Student: How does a helical minibinder grip a site made of glycine-rich strands, where exposed backbone lies among isoleucines, valines and a few aspartates? The target is a GIN domain-containing protein from Algoriphagus.

Target sequence: MKNQMTLLLFAVVLMTGCINRSDRSSDNFITEEVDIGNITALSINGIIDLRLQQGDAPAMEIKGEQDAIDGVKINTSGNRLEITYEAESGLFLNVKTPRITLTLTDLTELEFDGVGNFVMDEDFTIDAIKIRGSGIGNIQLGMDAKSIDARFDMMGNVKLSGSADSMILRNDGVGQIDAGQLIVQNLDLTSSGIGRIDVHCENELSISVNGIGSVSYSGNPTILKKEVNGIGKVTEK

Starting binder: MEEEKSPIEFVEEVFQETLEEILEIVDEEDFEDFGKVLEKASKKMLSFLKKHAGDENAYELAKEAYKRFKEQLLEYKRKKKQ

The predicted pose of the binder on its target:
């Protein structure tokens, strides 16, 4: 059986025949629904703004001008969805990036390599997730998980919220990780990048700082390891 | 007189300005403004890359500049620890 998303809201209708590529881009904004299967692994590449939400059935919605929508390349293989944005090459044109809303029932793997904003504002309920992010932009994730294995090489801001029983967190980027609202029981944090990292850990905490920056922690944990081999400090609260 | 900067000049200027601000933060060991400095730099880079989304070279240019920026900061760290 194929899963489909039914749009209950107003949709922009494409006019057949003489499509006038508008000088007013808002008049030509359309919504395209994409039929996707049961996806639990997500790979995002290129210059994309994406919103991810948890729901009862998988669905994908792409909003933008036709040229932007045409640049979105989708590949599925088993339970893996790969989304790539390939803008038309050539001259420096004022090409607006597409906006993607993706609904999944579950997520076990997230890979982001690109430019843009990736947002999951609602808490996702997850058993185990592996997260790898690299590039330029902002990542905001809300999740309630048993285990999180996350590594970031991002120029920008990463915000994490929700809960986790255990977490491995690695920062290799130049940025800020604001995870003070992610309630972690057991946290193993290594930062080899440059930045400011805020975490909350309530049971066992291990910290290694090999780069430049500061780590602030709260939650009154038992400290299993606290090493500062770089420039910076580890501060409670 | 008022020439537009090339993409290379823009990217290099953003990272050079950001480097100078971060080195001051590192020298003072006061990381309170770290997020502000990085937010400013990332916003400039996001705007630039979205404006040049159809140019694959713009992303590669920014990625290489980011790599050099990281190496410069880590080199500073190594020298300061000596």
């Amino acid at each position: 059986m194929k899963n489909q998303m039914t749009l209950l809201l107003f949709a922009v209708v494409l006019m057949t025949g003489c499509i006038n590529r508008s000088d007013r881009s808002s008049d030509n904004f359309i919504t395209e629904e994409v039929d996707i299967g049961n996806i639990t692994a997500l790979s995002i590449n290129g210059i994309i703004d994406l919103r991810l939400q948890q729901g009862d059935a998988p669905a994908m919605e792409i909003k933008g001008e036709q040229d932007a929508i045409d640049g979105v390349k989708i590949n599925t293989s088993g339970n893996r969805l790969e989304i790539t944005y390939e803008a038309e090459s050539g001259l420096f044109l004022n090409v607006k990036t597409p906006r993607i809303t993706l609904t999944l029932t579950d997520l076990t793997e997230l890979e982001f390599d690109g430019v843009g904003n990736f947002v999951m504002d609602e808490d996702f309920t997850i058993d185990a997730i592996k997260i790898r992010g690299s590039g330029i932009g902002n990542i905001q994730l809300g999740m309630d998980a048993k285990s999180i294995d996350a590594r970031f090489d991002m120029m920008g801001n990463v915000k994490l919220s929700g809960s986790a029983d255990s977490m491995i967190l690695r920062n290799d980027g130049v940025g800020q990780i604001d995870a003070g609202q992610l309630i972690v029981q057991n946290l193993d944090l290594t930062s080899s990048g440059i930045g400011r990292i805020d975490v909350h850990c309530e049971n066992e905490l291990s910290i290694s700082v090999n780069g430049i920056g500061s780590v602030s922690y709260s939650g009154n944990p038992t400290i299993l390891k606290k090493e500062v081999n770089g420039i910076g400090k580890v501060t409670e609260k | 007189m008022e020439e537009e900067k090339s993409p290379i000049e823009f990217v290099e200027e953003v990272f050079q300005e950001t480097l100078e601000e971060i080195l001051e933060i590192v020298d003072e060991e006061d990381f309170e403004d770290f997020g502000k400095v990085l937010e400013k730099a990332s916003k400039k880079m996001l705007s630039f890359l979205k404006k040049h989304a159809g140019d694959e070279n713009a992303y590669e240019l920014a990625k290489e500049a980011y790599k050099r920026f990281k190496e410069q900061l880590l080199e500073y760290k190594r020298k300061k620890k000596q």

Tutor: In general, nonpolar surface needs covering, and buried polar groups need partners. Every structure and binding verdict here comes from computation, not experiment. Each round edits the parent, the best binder so far.

Student: Round one changes Leu46 to Glu, Ala62 to Leu, Leu73 to His and Lys77 to Ile. Leu46 covers target Val115 and Ile136, Ala62 grazes Ile136, Leu73 meets Ile194, and Lys77 lies along Ile212 and Ile231.

Tutor: The set is predicted to destabilize the complex. The other replacements pack against the target, but Glu46 makes no lasting contact. A charge probably suits that nonpolar patch poorly, though it isn't tested alone.

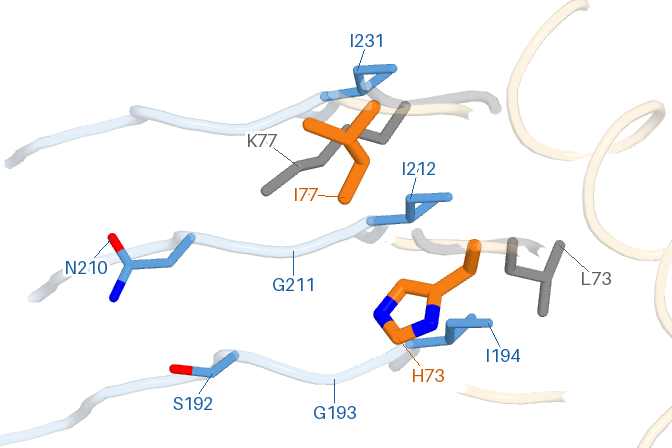
Lys77 to Ile and Leu73 to His near target Ile194 and Ile212, with old side chains gray, new ones orange and target residues blue. Each close-up shows one of several predicted models, with close polar atoms joined by dashes; a bond that most other predictions lack is treated as absent in the text.

Student: What about Glu29 to Tyr, Phe31 to Asn, Asp55 to Phe and Lys80 to Tyr? Glu29 brushes target Lys233, Phe31 covers Ile212 through Ser214, Asp55 is free, and Lys80 meets Ile231.

Tutor: That is computed to be strongly unfavorable. Tyr29 reaches target Ile212, but Asn31 and Tyr80 let go, suggesting a net loss of packing.

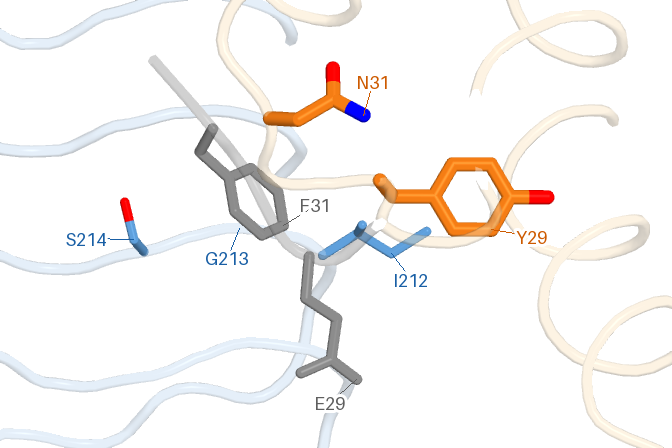
Phe31 to Asn and Glu29 to Tyr near target Ile212, Gly213 and Ser214.

Student: And Phe15 to Leu, where helix 1 rests on target Met155?

Tutor: It is predicted to be harmless, without gain, so the parent stays. Leucine still reaches Met155, so the ring seems dispensable.

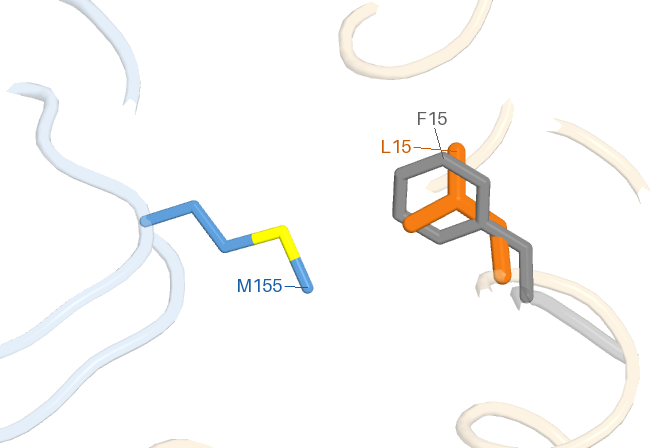
Phe15 to Leu beside target Met155.

Student: Next is Lys77 to Gln in helix 3. The lysine hydrogen-bonds to target Asn210's backbone and packs along Gly211, Ile212 and Ile231.

Tutor: This is predicted to stabilize the complex, and becomes the parent. Gln77 keeps both isoleucine contacts, while binder Phe34 gains target Ile212 and Gly213. Removing a charge beside nonpolar residues may help.

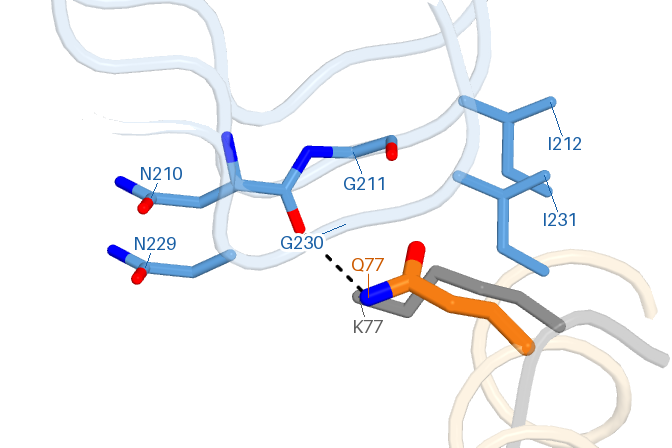
Lys77 to Gln near target Asn210, Ile212 and Ile231.

Student: Now Phe34 to Leu, Gly54 to Ser, Tyr59 to Phe and Leu73 to Gln? Phe34 spans target Ile194, Gly195, Ile212 and Gly213, Gly54 skims Ala87, Tyr59 meets Val115, and Leu73 meets Ile194.

Tutor: Together they are predicted to be harmful. Leu34 retains only Gly195, and Gln73 puts an amide against Ile194. Either could cost something.

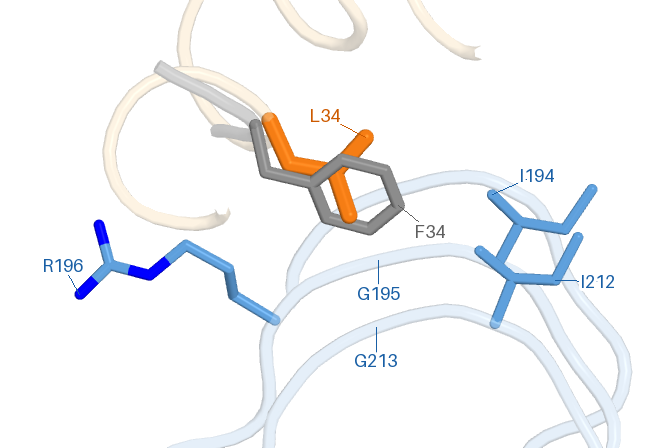
Phe34 to Leu near target Ile194, Gly195 and Ile212.

Student: Suppose Phe34 to Leu comes with Ala53 to Ile, Asp55 to Asn and Lys81 to Gln. Ala53, in a loop, touches target Ile47, Asp55 nothing, and Lys81 Gly230.

Tutor: The combination is computed to be favorable, and all four edits carry forward. Ile53 packs against target Ile47, Tyr85, Val95 and Thr97, while Gln81 hydrogen-bonds to the backbone of Asn229 and Gly230. Both are plausible contributors. Leu34 again keeps only Gly195, so that shrinkage is tolerable here.

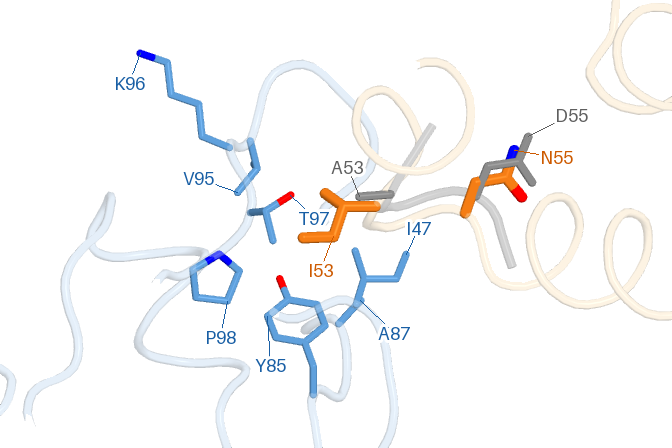
Ala53 to Ile and Asp55 to Asn near target Ile47, Tyr85, Val95 and Thr97.

Student: What does Tyr59 to Phe do alone? It sits on target Gly114 and Val115.

Tutor: The predicted effect is neutral, and Tyr59 stays. The ring still meets Val115, so the hydroxyl appears unnecessary.

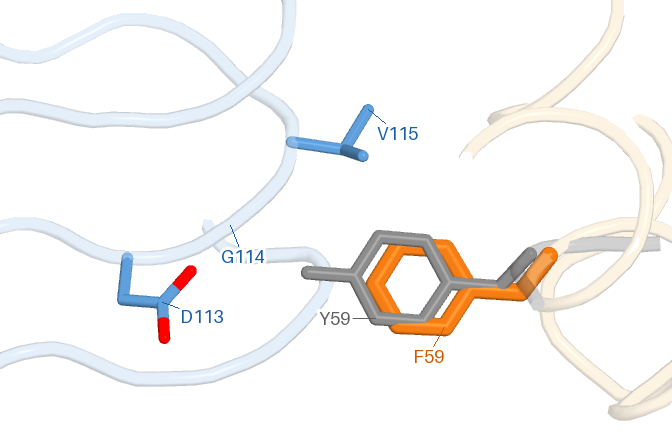
Tyr59 to Phe near target Gly114 and Val115.

Student: Consider Leu46 to Thr, Ile53 to Phe, Ala62 to Lys and Lys70 to Tyr. Leu46 covers target Val115, Ile53 the Tyr85 patch, Ala62 grazes Ile136, and Lys70 forms a salt bridge with Asp153.

Tutor: These are predicted to destabilize the complex severely. The binder sits differently, and none of the replacements holds contact. Losing packing and a charge pair together may explain it.

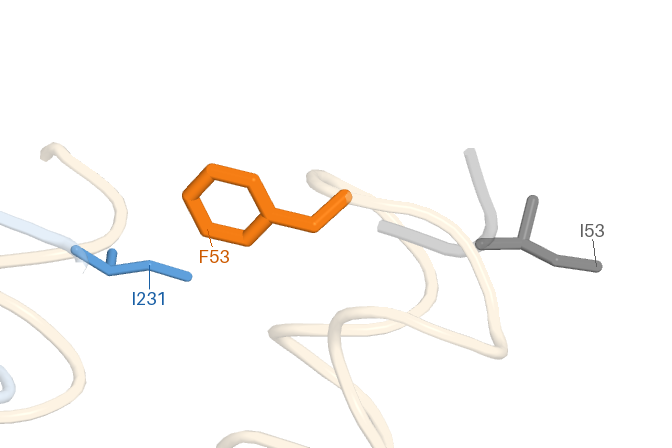
Ile53 to Phe, with the parent superimposed and target Ile231 drawn.

Student: How about Glu39 to Tyr, Lys63 to Met, Tyr66 to Asn and Leu73 to Val? Glu39 brushes target Asn157, Lys63 brushes Asp113, and Leu73 meets Ile194. Tyr66 hydrogen-bonds to Asp153 and Val174's backbone while packing on Met155.

Tutor: The computed result is very unfavorable. The binder changes position, with no steady contact from these residues. Shortening both Tyr66 and Leu73 probably undermines helix 3's hold.

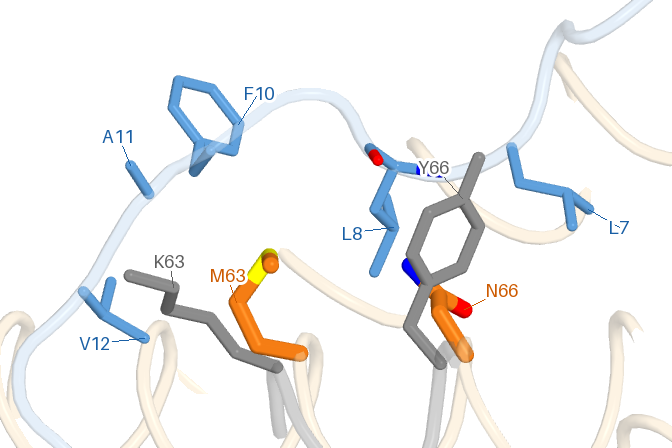
Tyr66 to Asn and Lys63 to Met, with the parent superimposed, near target Leu7, Leu8 and Phe10.

Student: Then Ile53 to Gln, against target Ile47, Tyr85, Val95 and Thr97?

Tutor: It is predicted to be harmless but no better, so Ile53 remains. Gln53 hydrogen-bonds to Tyr85 and Val95's backbone, which may offset the lost Ile47 contact.

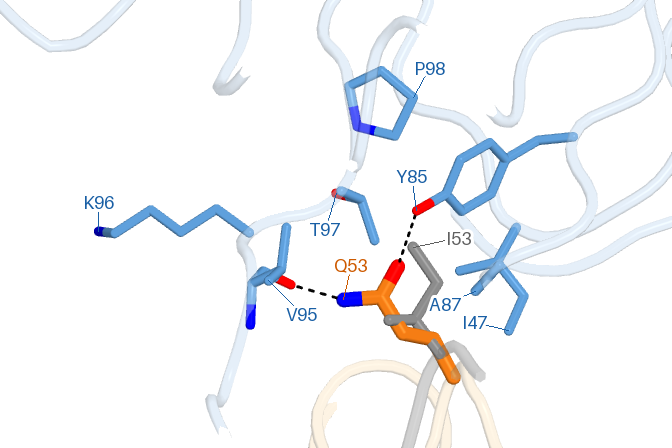
Ile53 to Gln near target Tyr85, Val95 and Thr97.

Student: And Phe31 to Thr? This loop residue now lies over target Gly213, Ile231 and Gly232.

Tutor: That is predicted to be harmful. Thr31 merely grazes Ser214. Glycines leave the strand backbone exposed, and a broad ring probably covers it better.

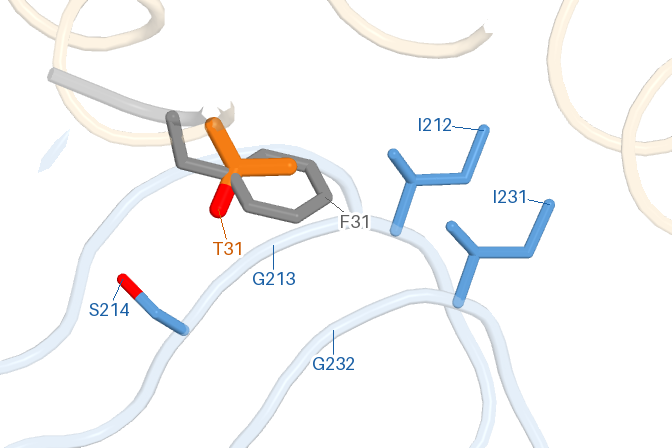
Phe31 to Thr near target Gly213, Ser214 and Ile231.

Student: Take Phe31 to Leu, Ala41 to Glu, Gly54 to Pro and Gln81 to Phe. Phe31 covers those glycines, Ala41 and Gly54 skim target Met155 and Ala87, and Gln81 bonds to the backbone of Asn229 and Gly230.

Tutor: The set is computed to be highly unfavorable, and the binder docks differently. Leu31 loses contact, and Phe81 packs on Gly230 and Ile231 without the hydrogen bonds. Both losses may matter.

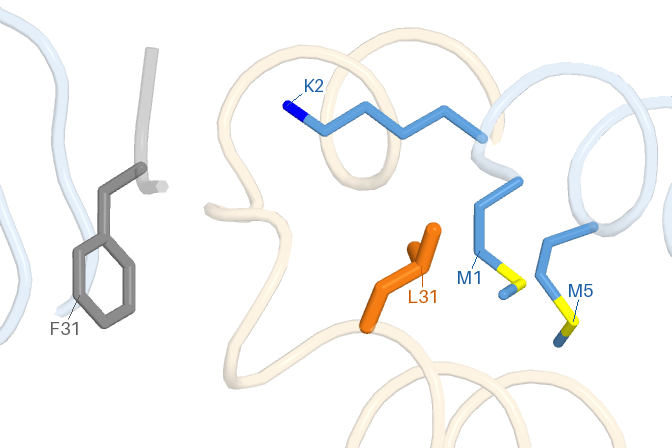
Phe31 to Leu, with the parent superimposed, near target Met1, Lys2 and Met5.

Student: What of Glu39 to Asn, Lys50 to Phe, Ile53 to Tyr and Gly54 to Trp? Glu39 brushes target Asn157, Lys50 pairs with Asp49, Ile53 covers the Tyr85 patch, and Gly54 skims Ala87.

Tutor: They are predicted to destabilize the complex greatly. Asn39 gains a hydrogen bond and Phe50 reaches target Ile47, but the salt bridge disappears and the binder shifts. The clustered rings may be too bulky.

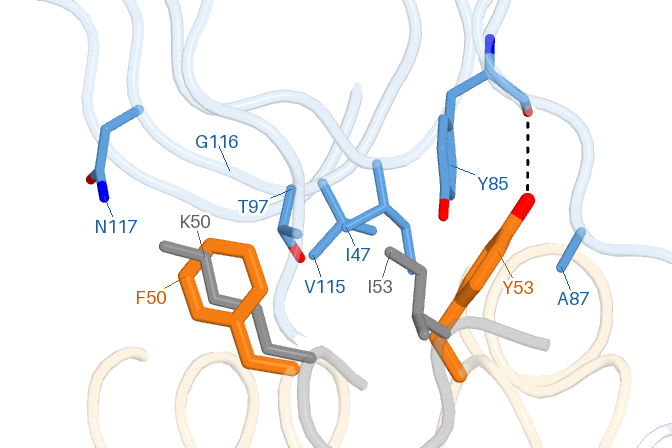
Ile53 to Tyr and Lys50 to Phe near target Ile47, Tyr85 and Thr97.

Student: And Leu49 to Ile, where helix 2 meets target Val115?

Tutor: The computed effect is neutral, leaving Leu49 in place. Ile49 keeps Val115 and adds Ile47, so either aliphatic shape seems adequate.

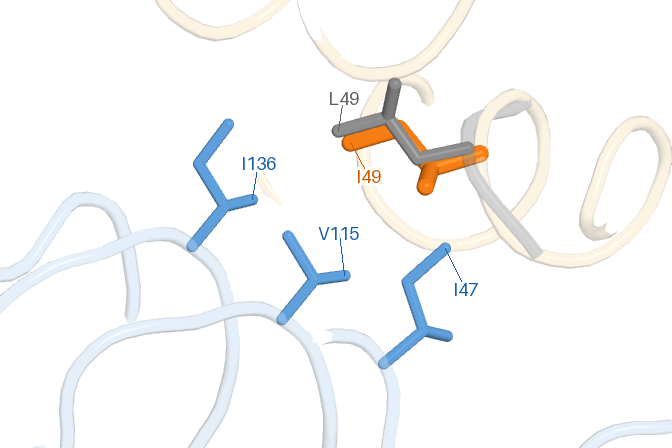
Leu49 to Ile near target Ile47 and Val115.

Student: Next come Gly35 to Thr, His52 to Asp, Tyr59 to Thr and Tyr66 to Asn. Gly35's backbone bonds to target Gln176, His52 brushes Leu93, Tyr59 covers Val115, and Tyr66 bridges Asp153 and Val174.

Tutor: This is predicted to be very harmful. Asn66 keeps only Met155, Thr59 hardly reaches Val115, and the Gln176 bond vanishes. The shorter replacements for the tyrosines probably cannot span the gap.

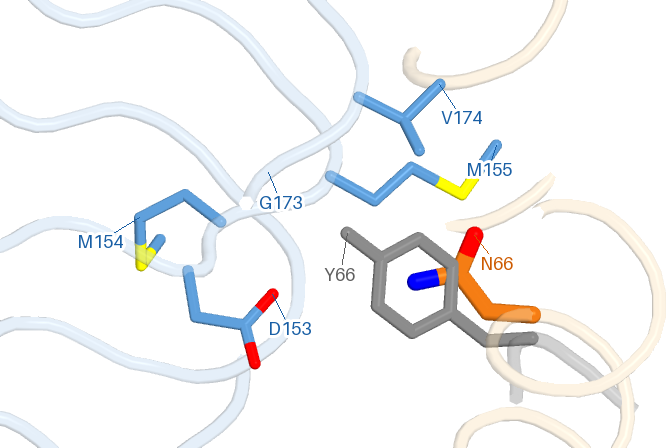
Tyr66 to Asn near target Asp153, Met155 and Val174.

Student: What about Phe31 to Leu, Met45 to Leu, Leu49 to Asn and His52 to Asn? Respectively, they touch target Gly213, Ile231 and Gly232; Ile136 and Met155; Val115; and, faintly, Leu93.

Tutor: These are computed to be strongly unfavorable. Leu31 keeps only Gly213, Leu45 loses Met155, and Asn49 sets an amide against Val115. Thinner nonpolar coverage is the likely cause.

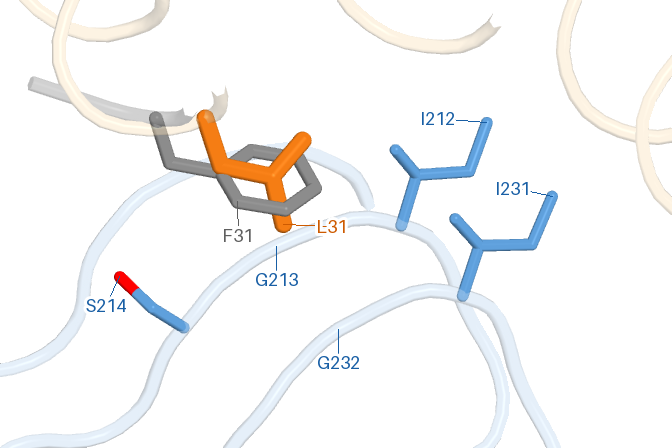
Phe31 to Leu near target Gly213, Ile231 and Gly232.

Student: And Gln77 to Met? In this parent, it bonds to target Asn210's backbone and packs along Gly211, Ile212 and Ile231.

Tutor: It is predicted to be harmless, with no advantage, so Gln77 stays. Met77 loses the hydrogen bond but keeps the packing and adds Gly230. A flexible, uncharged chain may be what counts.

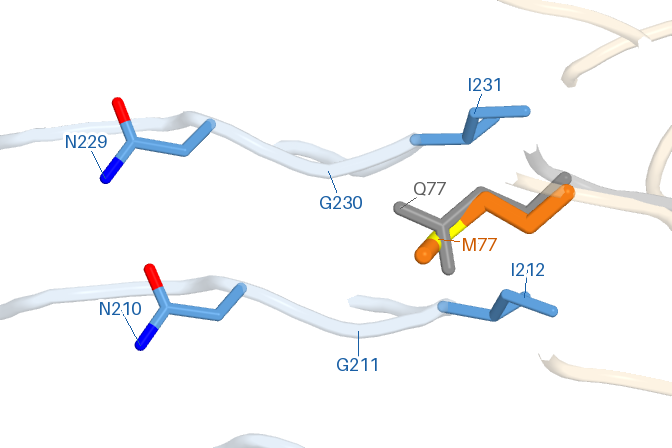
Gln77 to Met near target Asn210, Ile212 and Ile231.

Student: How does Lys51 to Arg fare? It only skims target Leu93 and Asn94.

Tutor: The predicted effect is negligible, and Lys51 remains. Arg51 just brushes Asn94, probably too peripheral to matter.

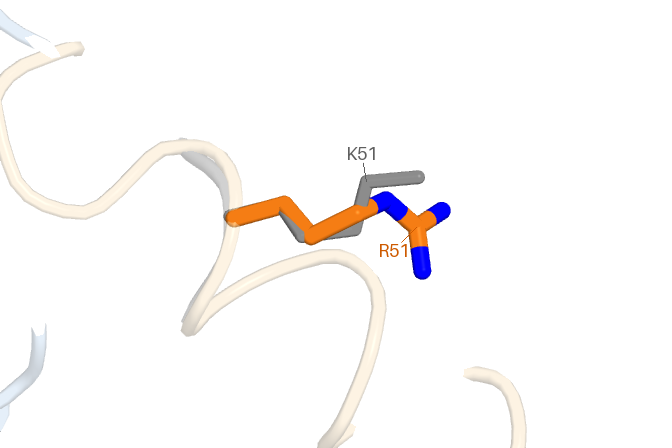
Lys51 to Arg, with no target residue near enough to draw.

Student: Which design is best overall?

Tutor: The one from round six, carrying Phe34 to Leu, Ala53 to Ile, Asp55 to Asn, Lys77 to Gln and Lys81 to Gln. It is predicted to bind better than the start.

Final binder: MEEEKSPIEFVEEVFQETLEEILEIVDEEDFEDLGKVLEKASKKMLSFLKKHIGNENAYELAKEAYKRFKEQLLEYQRKKQQ

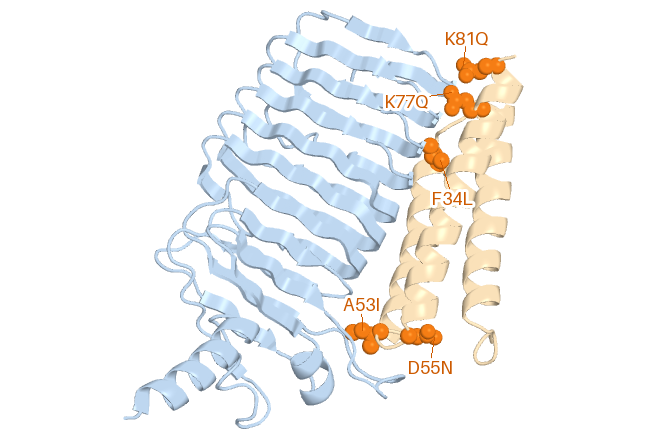
The final complex, target pale blue and binder pale orange, with changed side chains as orange spheres.

Student: So what does this target want?

Tutor: The predictions favor a ring at binder position 31 over target Gly213 and Gly232, and a flexible, uncharged chain at 77 along Ile212 and Ile231. Binder position 53 accepts isoleucine or glutamine, 49 leucine or isoleucine, and 59 either tyrosine or phenylalanine.

Grouped edits give weaker support for keeping binder Met45, Leu46 and Leu73 on the target's nonpolar ridges, Tyr66 and Lys70 at target Asp153, Lys50 at Asp49, and Gln81 against exposed backbone. The predictions disfavor shrinking Phe31 and, less certainly, shortening Tyr66, putting polar groups at 46, 49 or 73, and crowding binder positions 50 to 54 with rings.